Mutations in a minibinder against a CsbD-like domain-containing protein

The target was the CsbD-like domain-containing protein from the Parcubacteria group.

Target sequence: MVKEVNLDDIQKELREGFGKVGEKFGMVDEKLGKIDTTTGSIHSDLVKHDKKFEGLTESLNKKPDSDEFPQLLDKIFEYTALKIKHDHMKKVIHEKLGVEI

Starting binder sequence: MSKVEILMKLVSAYQILLDKQEELVEMIESGDLDEETKEEIIEKIKKISYALDKIEEIIEEVMQ

A model of the two together, with the target as the first chain:
């Protein structure tokens, strides 16, 4: 005789599924908090150095640092690929979830 | 921090959030979740999208 599905087994599966969703949300919330703090700190640093950065940008635009330039290009390339992916994801979210982003 | 270090941190955060957003969308698309749980996930997707947009603004500011 096949074992009957009982309410305790169903509740356990739902709790585990909800627990996994809760774990993913907790990780996102923690990282969003760190990103907000880090983003604010980075922006403040850029504002403080705006005057110095204008002077350095003038020098760098004329003569890029040979060691930093390849690393900058790698990161710009990586970001560009990720942004394309995000733009596609925005379309998916809008079309499938009805959420305007 | 140097420009490279700033970009490394921002791009890393962007990738982590985007990967998580993809996971959340896939969870909704699976169809295994009740409506209350789907609504909670949608709110997280919105929060992640807001953070991604803010990180984009900063990355593009740094690249200028």
């Amino acid at each position: 005789m096949v074992k009957e599905v009982n309410l305790d087994d169903i509740q356990k599966e739902l709790r585990e599924g909800f627990g996994k969703v809760g774990e993913k949300f907790g990780m996102v919330d923690e990282k969003l908090g760190k990103i907000d703090t880090t983003t604010g700190s980075i922006h403040s640093d850029l504002v403080k150095h705006d005057k110095k950065f204008e002077g350095l940008t003038e020098s760098l635009n004329k003569k890029p640092d040979s060691d930093e330039f390849p690393q900058l290009l790698d990161k710009i390339f990586e970001y560009t690929a990720l942004k394309i992916k995000h733009d596609h994801m925005k379309k998916v979210i809008h079309e499938k979830l009805g959420v305007e982003i | 921090m140097s420009k490279v270090e700033i970009l490394m941190k921002l791009v890393s955060a962007y990738q982590i959030l985007l990967d998580k957003q993809e996971e959340l969308v896939e969870m909704i698309e699976s169809g295994d979740l009740d409506e209350e749980t789907k609504e909670e996930i949608i709110e997280k997707i919105k929060k992640i999208s807001y953070a991604l947009d803010k990180i984009e603004e900063i990355i593009e500011e740094v690249m200028q």

All structures and effects on binding described here were computed predictions, not measurements.

The first mutant was Val4Leu + Glu29Ile + Glu40Trp + Ile48Glu. In the starting binder, the initial reference, Val4 lay against target Glu68, Gln71 and Leu72, Glu29 paired with target Lys96, Glu40 met target Phe25, and Ile48 grazed target Leu32. The mutant was predicted to be about as effective a binder. Leu4 kept the same partners, Trp40 reached target Leu32, and Ile29 and Glu48 made only glancing contact. The salt bridge to target Lys96 was apparently dispensable or compensated, and the reference was retained.

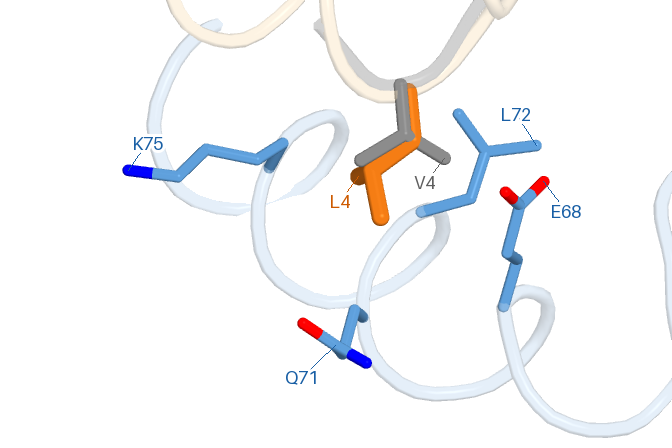
Val4Leu near target Glu68, Gln71, Leu72 and Lys75, with the old side chain gray, the new one orange and target residues blue. These views use one predicted model apiece and draw its polar contacts as dashes; only those that persist from model to model count as bonds in the text.

Lys44Asn replaced a lysine that rested on target Phe25 and formed a salt bridge with target Asp29. Predicted binding was essentially unaffected. Asn44 held no steady contact, suggesting that the lysine had contributed little.

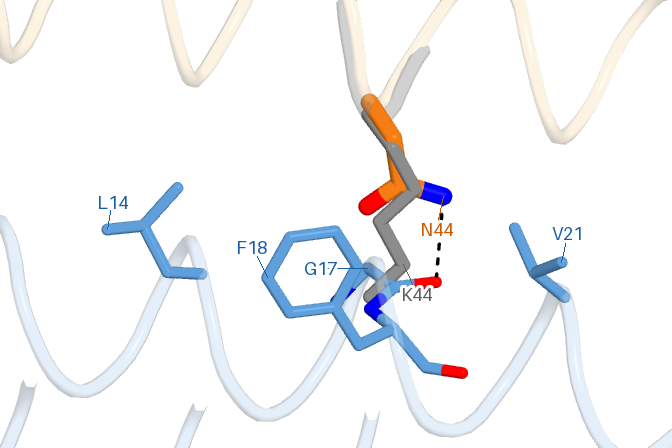
Lys44Asn with target Leu14, Gly17, Phe18 and Val21.

Ser49Asp altered a serine in the binder's second helix that touched target Ile101. The computed strength of binding grew, and this mutant became the reference. In a shifted pose, Asp49 kept that contact, hydrogen-bonded to target His86 and formed a salt bridge with target Lys90. A short carboxylate probably suited this site because both a hydrogen-bond donor and a positive charge lay within reach.

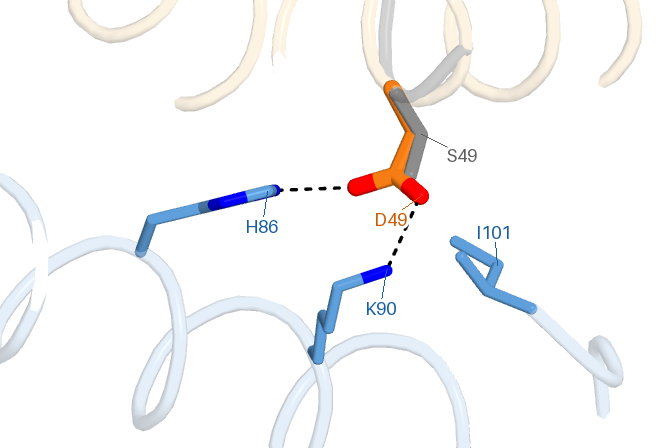
Ser49Asp with target His86, Lys90 and Ile101.

Asp34Met changed a binder loop residue with no steady target contact. It left predicted affinity intact. The methionine found no partner either, so its hydrophobic surface presumably went unused.

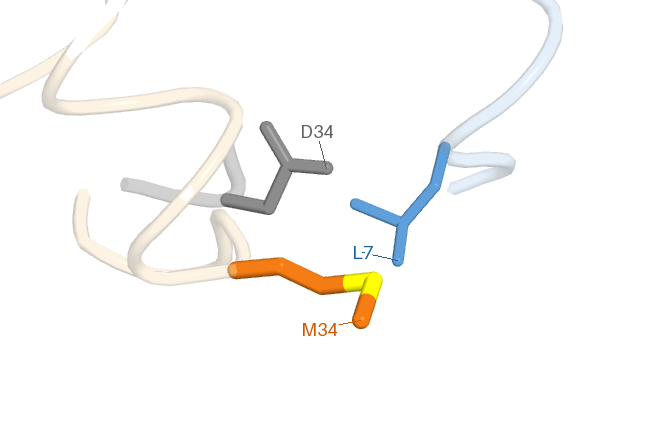
Asp34Met with target Leu7.

Asp49Pro replaced the aspartate that engaged target His86, Lys90 and Ile101. Binding was expected to be far poorer. Pro49 touched only target Ile101, and binder Asp53 also lost its salt bridge to target Lys90. The missing polar bonds were a likely cause, and proline, which lacks a backbone amide hydrogen, may also have disturbed the helix. Asp49 was kept.

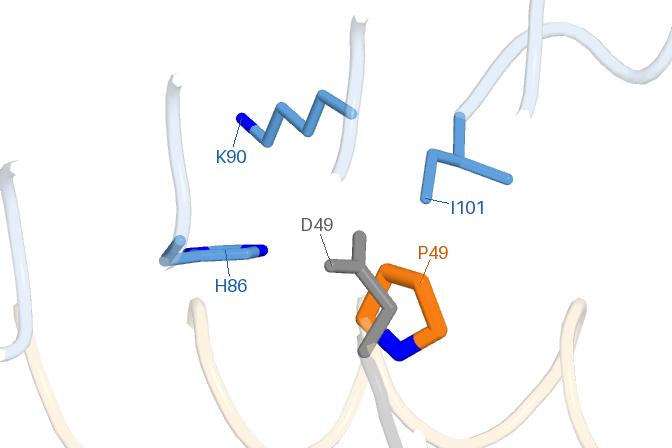
Asp49Pro with target His86, Lys90 and Ile101.

Met8Gln altered a first-helix residue that leaned on target Lys75. Modelled engagement of the target persisted almost unchanged. Gln8 lay against the same lysine, so this contact did not appear to require a hydrophobic side chain.

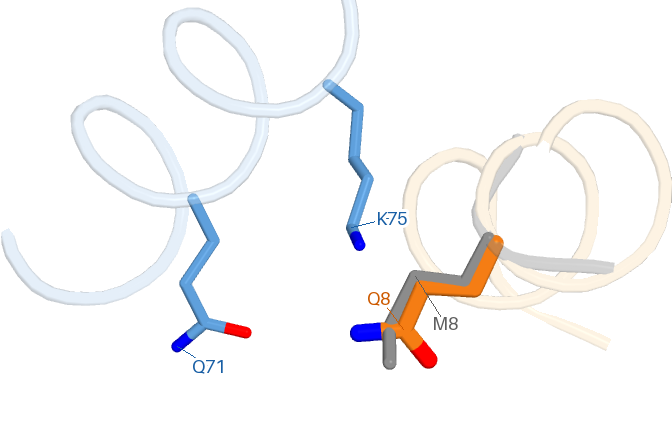
Met8Gln with target Gln71 and Lys75.

Leu24Ile changed a first-helix leucine that contacted target Phe18. The mutant was predicted to be a weaker binder than the reference. The pose moved, and Ile24 met target Ile35 instead. Isoleucine branches closer to the backbone than leucine and may have fitted this helical position less well.

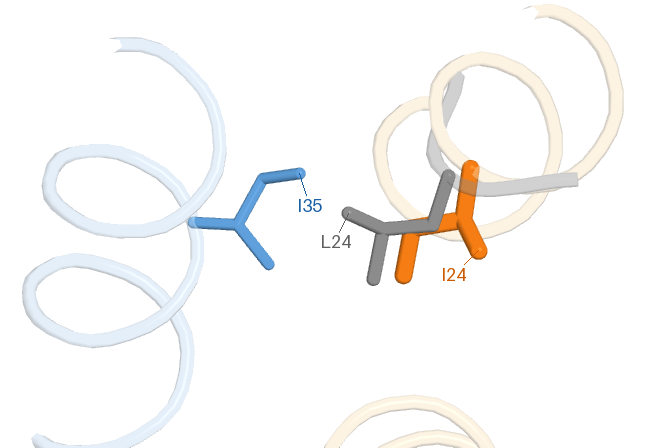
Leu24Ile with target Ile35.

Met1Ser replaced the binder's N-terminal residue, which had no lasting target contact. Computed binding was about the same. Ser1 made a backbone hydrogen bond to target Glu68, and the shifted pose added packing elsewhere. A bond at a flexible chain end was probably worth little, and the mutation was not kept.

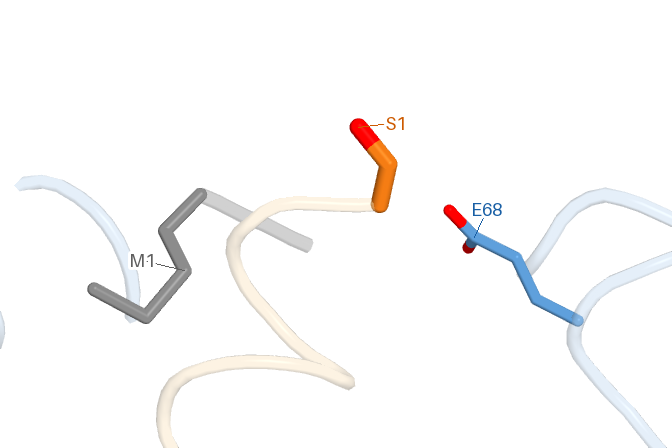
Met1Ser with target Glu68.

In Lys9Leu + Leu17Met + Leu18Gln + Thr37Phe, only Leu18 had steady partners in the reference, namely target Leu82, Lys85 and His86. The predicted strength of binding shrank sharply. Gln18 stayed against the latter two but traded packing with target Leu82 for a hydrogen bond to its backbone. Met17 reached target Ile35, Phe37 brushed target Val21, and Leu9 remained free. Placing a polar amide in a packed site may have been costly, although this mutation was not tested alone.

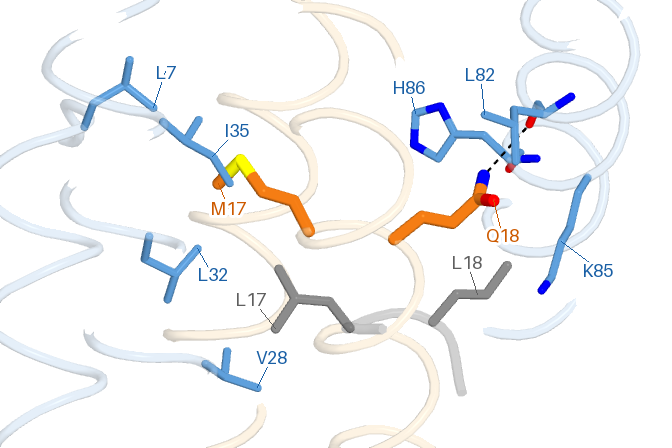
Leu18Gln and Leu17Met with target residues including Ile35, Leu82, Lys85 and His86.

Met8Asp + Val11Asn + Tyr14His + Ile58Leu came next. Met8 had touched target Lys75, Val11 target Glu78, and Tyr14 target Tyr79, Leu82, Lys83 and His86, with a hydrogen bond to the histidine; Ile58 had no partner. Modelled engagement intensified, and all four mutations joined Asp49 in the reference. Asp8 formed a salt bridge with target Lys75, despite the nearby like charge of target Glu78. Asn11 hydrogen-bonded to the backbone of target Lys75 and nestled against target Glu78, Tyr79 and Leu82. His14 retained only target Leu82, and Leu58 stayed free. The new polar bonds plausibly outweighed the lost tyrosine contacts, but no single mutation could be credited.

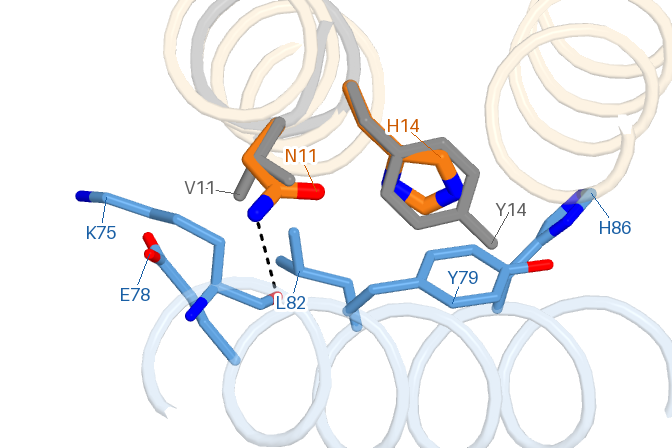
Val11Asn and Tyr14His with target Lys75, Glu78, Tyr79, Leu82 and His86.

Lys38Arg altered a second-helix residue without a steady partner. It seemed to leave computed affinity intact. Arg38 preserved the charge and only grazed target Leu97, probably too lightly to matter.

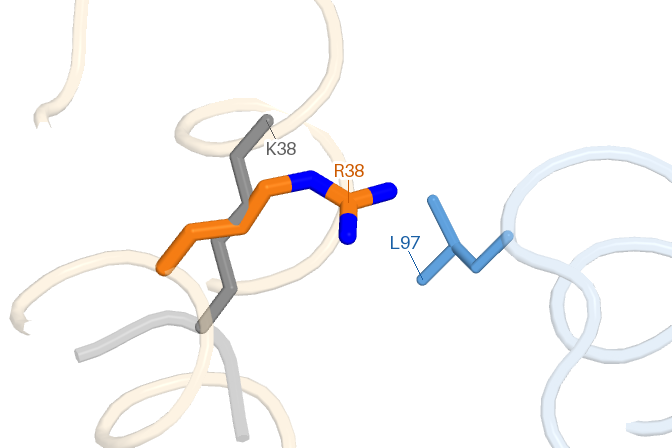
Lys38Arg with target Leu97.

Asp8Glu + Lys9Ile + His14Tyr + Lys44Glu changed the aspartate paired with target Lys75, the unengaged Lys9, the histidine on target Leu82, and a lysine that now rested on target Phe18. Binding was expected to be poorer. Glu8 still touched target Lys75 but lost the salt bridge, Ile9 stayed free, and Glu44 sat close to target Asp36. Tyr14 regained contact with target Lys83 and a hydrogen bond to target His86. The lost ion pair or the repulsion between acids could have explained the decline, but their effects were not separated.

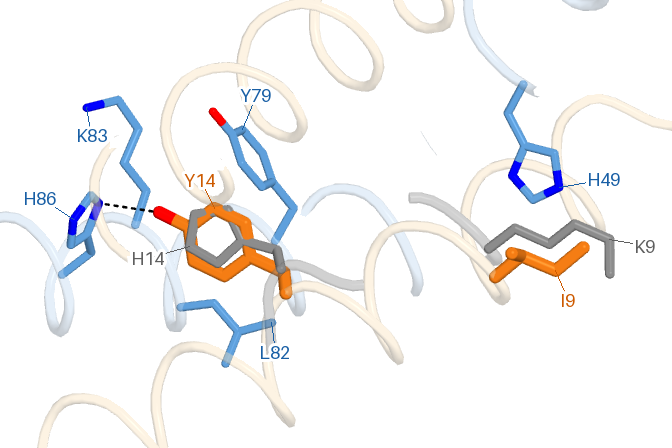
His14Tyr and Lys9Ile with target His49, Tyr79, Leu82, Lys83 and His86.

Ile6Lys replaced a first-helix residue that made no consistent contact. The mutant was predicted to bind about as effectively as the reference. Lys6 lay against target Phe53, a peripheral contact that apparently added little.

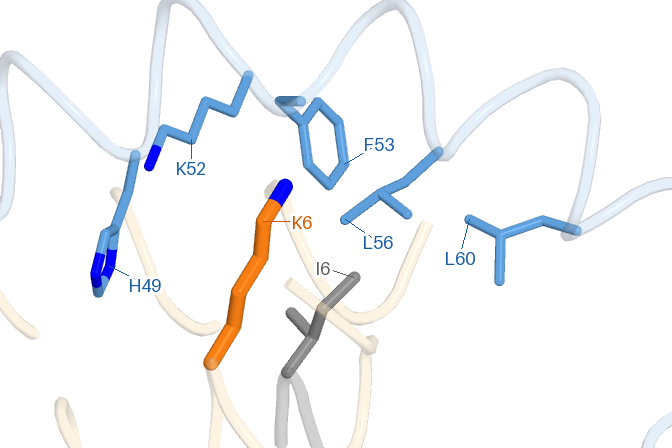
Ile6Lys with target His49, Lys52, Phe53, Leu56 and Leu60.

Leu18Tyr + Asp53Tyr + Glu56Ala + Glu60Tyr involved both helices. Leu18 had contacted target Lys85 and His86, and Asp53 had paired with target Lys90. Glu56 had lain against target Tyr79 and Lys83 while hydrogen-bonding to target His86, and Glu60 had hydrogen-bonded to target Tyr79. Predicted binding was far worse. The binder could not be placed reliably, so no new contacts could be assigned. Stripping the acidic face of the second helix was a plausible cause, though crowding by the tyrosines could also have contributed.

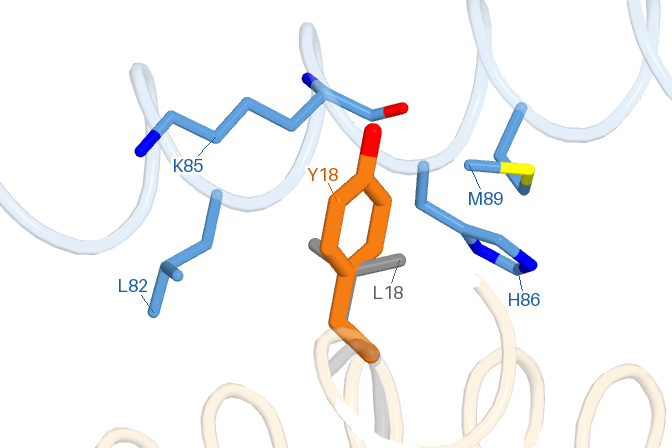
Leu18Tyr, laid onto the earlier design's pose, with target Leu82, Lys85, His86 and Met89.

In Ile16Phe + Leu18Phe + Ile28Tyr + Lys47Arg, the outgoing Leu18 had touched target Lys85 and His86 and Ile28 target Leu97, while the other two had no steady partners. The computed strength of binding persisted. Phe18 and Tyr28 preserved those contacts, with Phe18 adding target Met89. Phe16 met target Lys31, and Arg47 paired with target Asp29 and touched target Leu32. Position 18 thus appeared to tolerate an aromatic ring, but the added contacts did not explain the lack of gain. The reference stood.

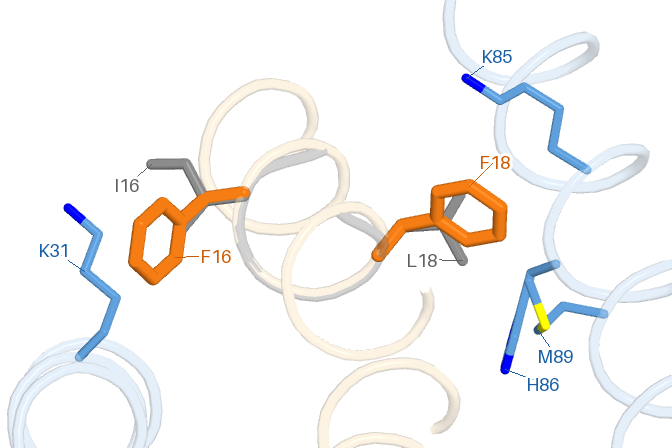
Leu18Phe and Ile16Phe with target Lys31, Lys85, His86 and Met89.

Ile28Val shortened the side chain resting on target Leu97. It left modelled affinity largely intact. Val28 still reached that leucine, so the extra carbon of isoleucine was probably unnecessary.

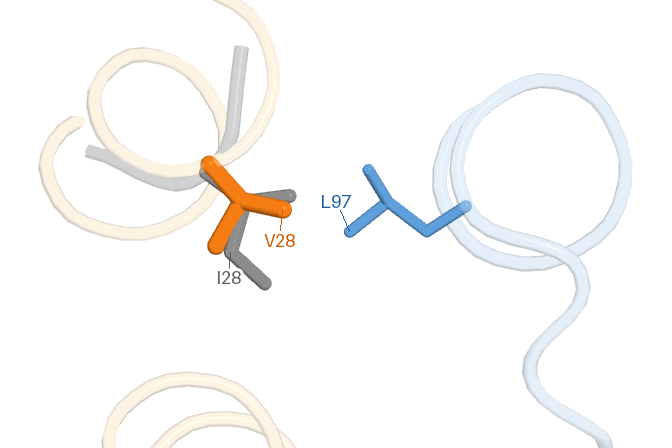
Ile28Val with target Leu97.

Ala13Gln lengthened a first-helix residue with no regular target contact. Binding was expected to be comparable. Gln13 only skimmed target Ile42, and a new hydrogen bond from binder Asn11 to target Glu78 brought no evident benefit.

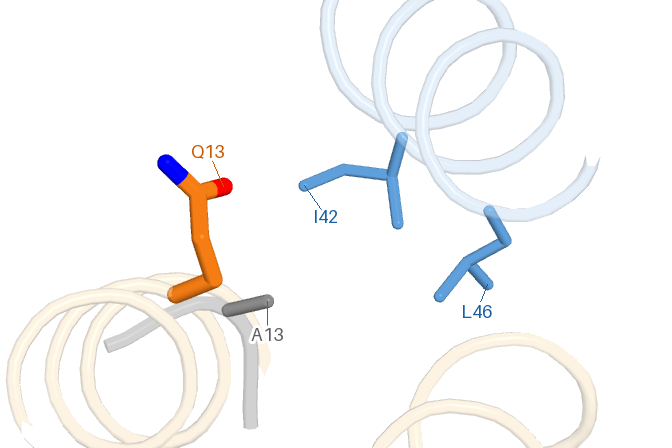
Ala13Gln with target Ile42 and Leu46.

In Lys3Leu + Leu24Val + Lys54Ile + Glu56Met, the outgoing Lys3 had grazed target Leu72, Leu24 and Lys54 had no steady contact in this reference, and Glu56 had engaged target Tyr79, Lys83 and His86. Predicted engagement waned markedly. Leu3 settled against target Leu72, while Val24 and Ile54 stayed free. Met56 touched target Tyr79 and His86 but lost the hydrogen bond to the latter, although binder His14 gained one. Loss of the carboxylate was a likely contributor, as was valine at position 24, which branches like the isoleucine tried there; neither was isolated.

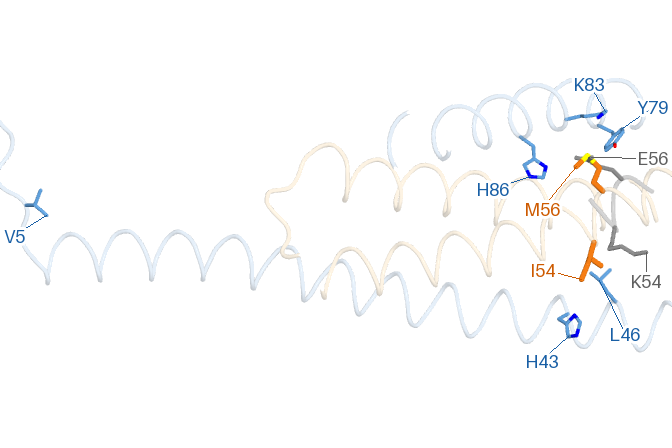
Glu56Met and Lys54Ile with target residues including Tyr79, Lys83 and His86.

The best design overall carried Met8Asp + Val11Asn + Tyr14His + Ser49Asp + Ile58Leu. It had a confidently modelled interface and was predicted to bind far better than the starting binder.

Final binder sequence: MSKVEILDKLNSAHQILLDKQEELVEMIESGDLDEETKEEIIEKIKKIDYALDKIEELIEEVMQ

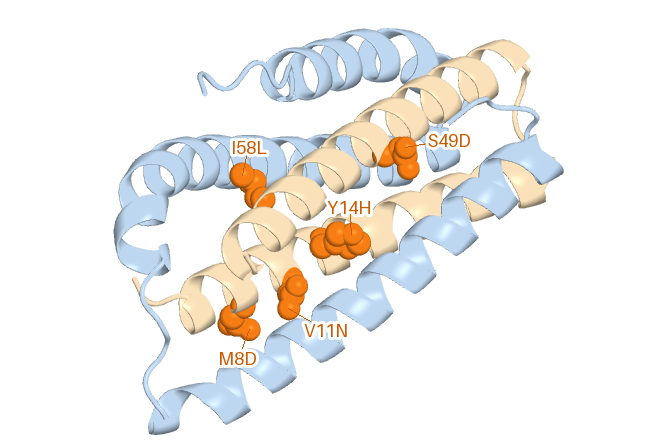
The whole final complex, with the target pale blue, the binder pale orange and side chains that differ from the start as orange spheres.

Taken together, the predictions favored a binder that gripped the target's C-terminal stretch, from Gln71 to Ile101, with an acidic second helix. Binder Asp49, Asp53, Glu56 and Glu60 faced target Tyr79, Lys83, His86 and Lys90, and aspartate at position 49 had the clearest support, coming from single mutations. On the first helix, short polar residues at positions 8 and 11, directed at target Lys75, were favored as part of a group with His14 and Leu58. Binder position 18 appeared to suit leucine or phenylalanine, position 24 preferred leucine to isoleucine, and position 28 accepted several sizes against target Leu97. The predictions disfavored proline at position 49 and, less certainly because the mutations were combined, removal of the acids at 53, 56 and 60, a polar residue at 18, and an acid at 44 near target Asp36. Extra contacts at the binder's N-terminus or with the target's N-terminal half brought no predicted gain.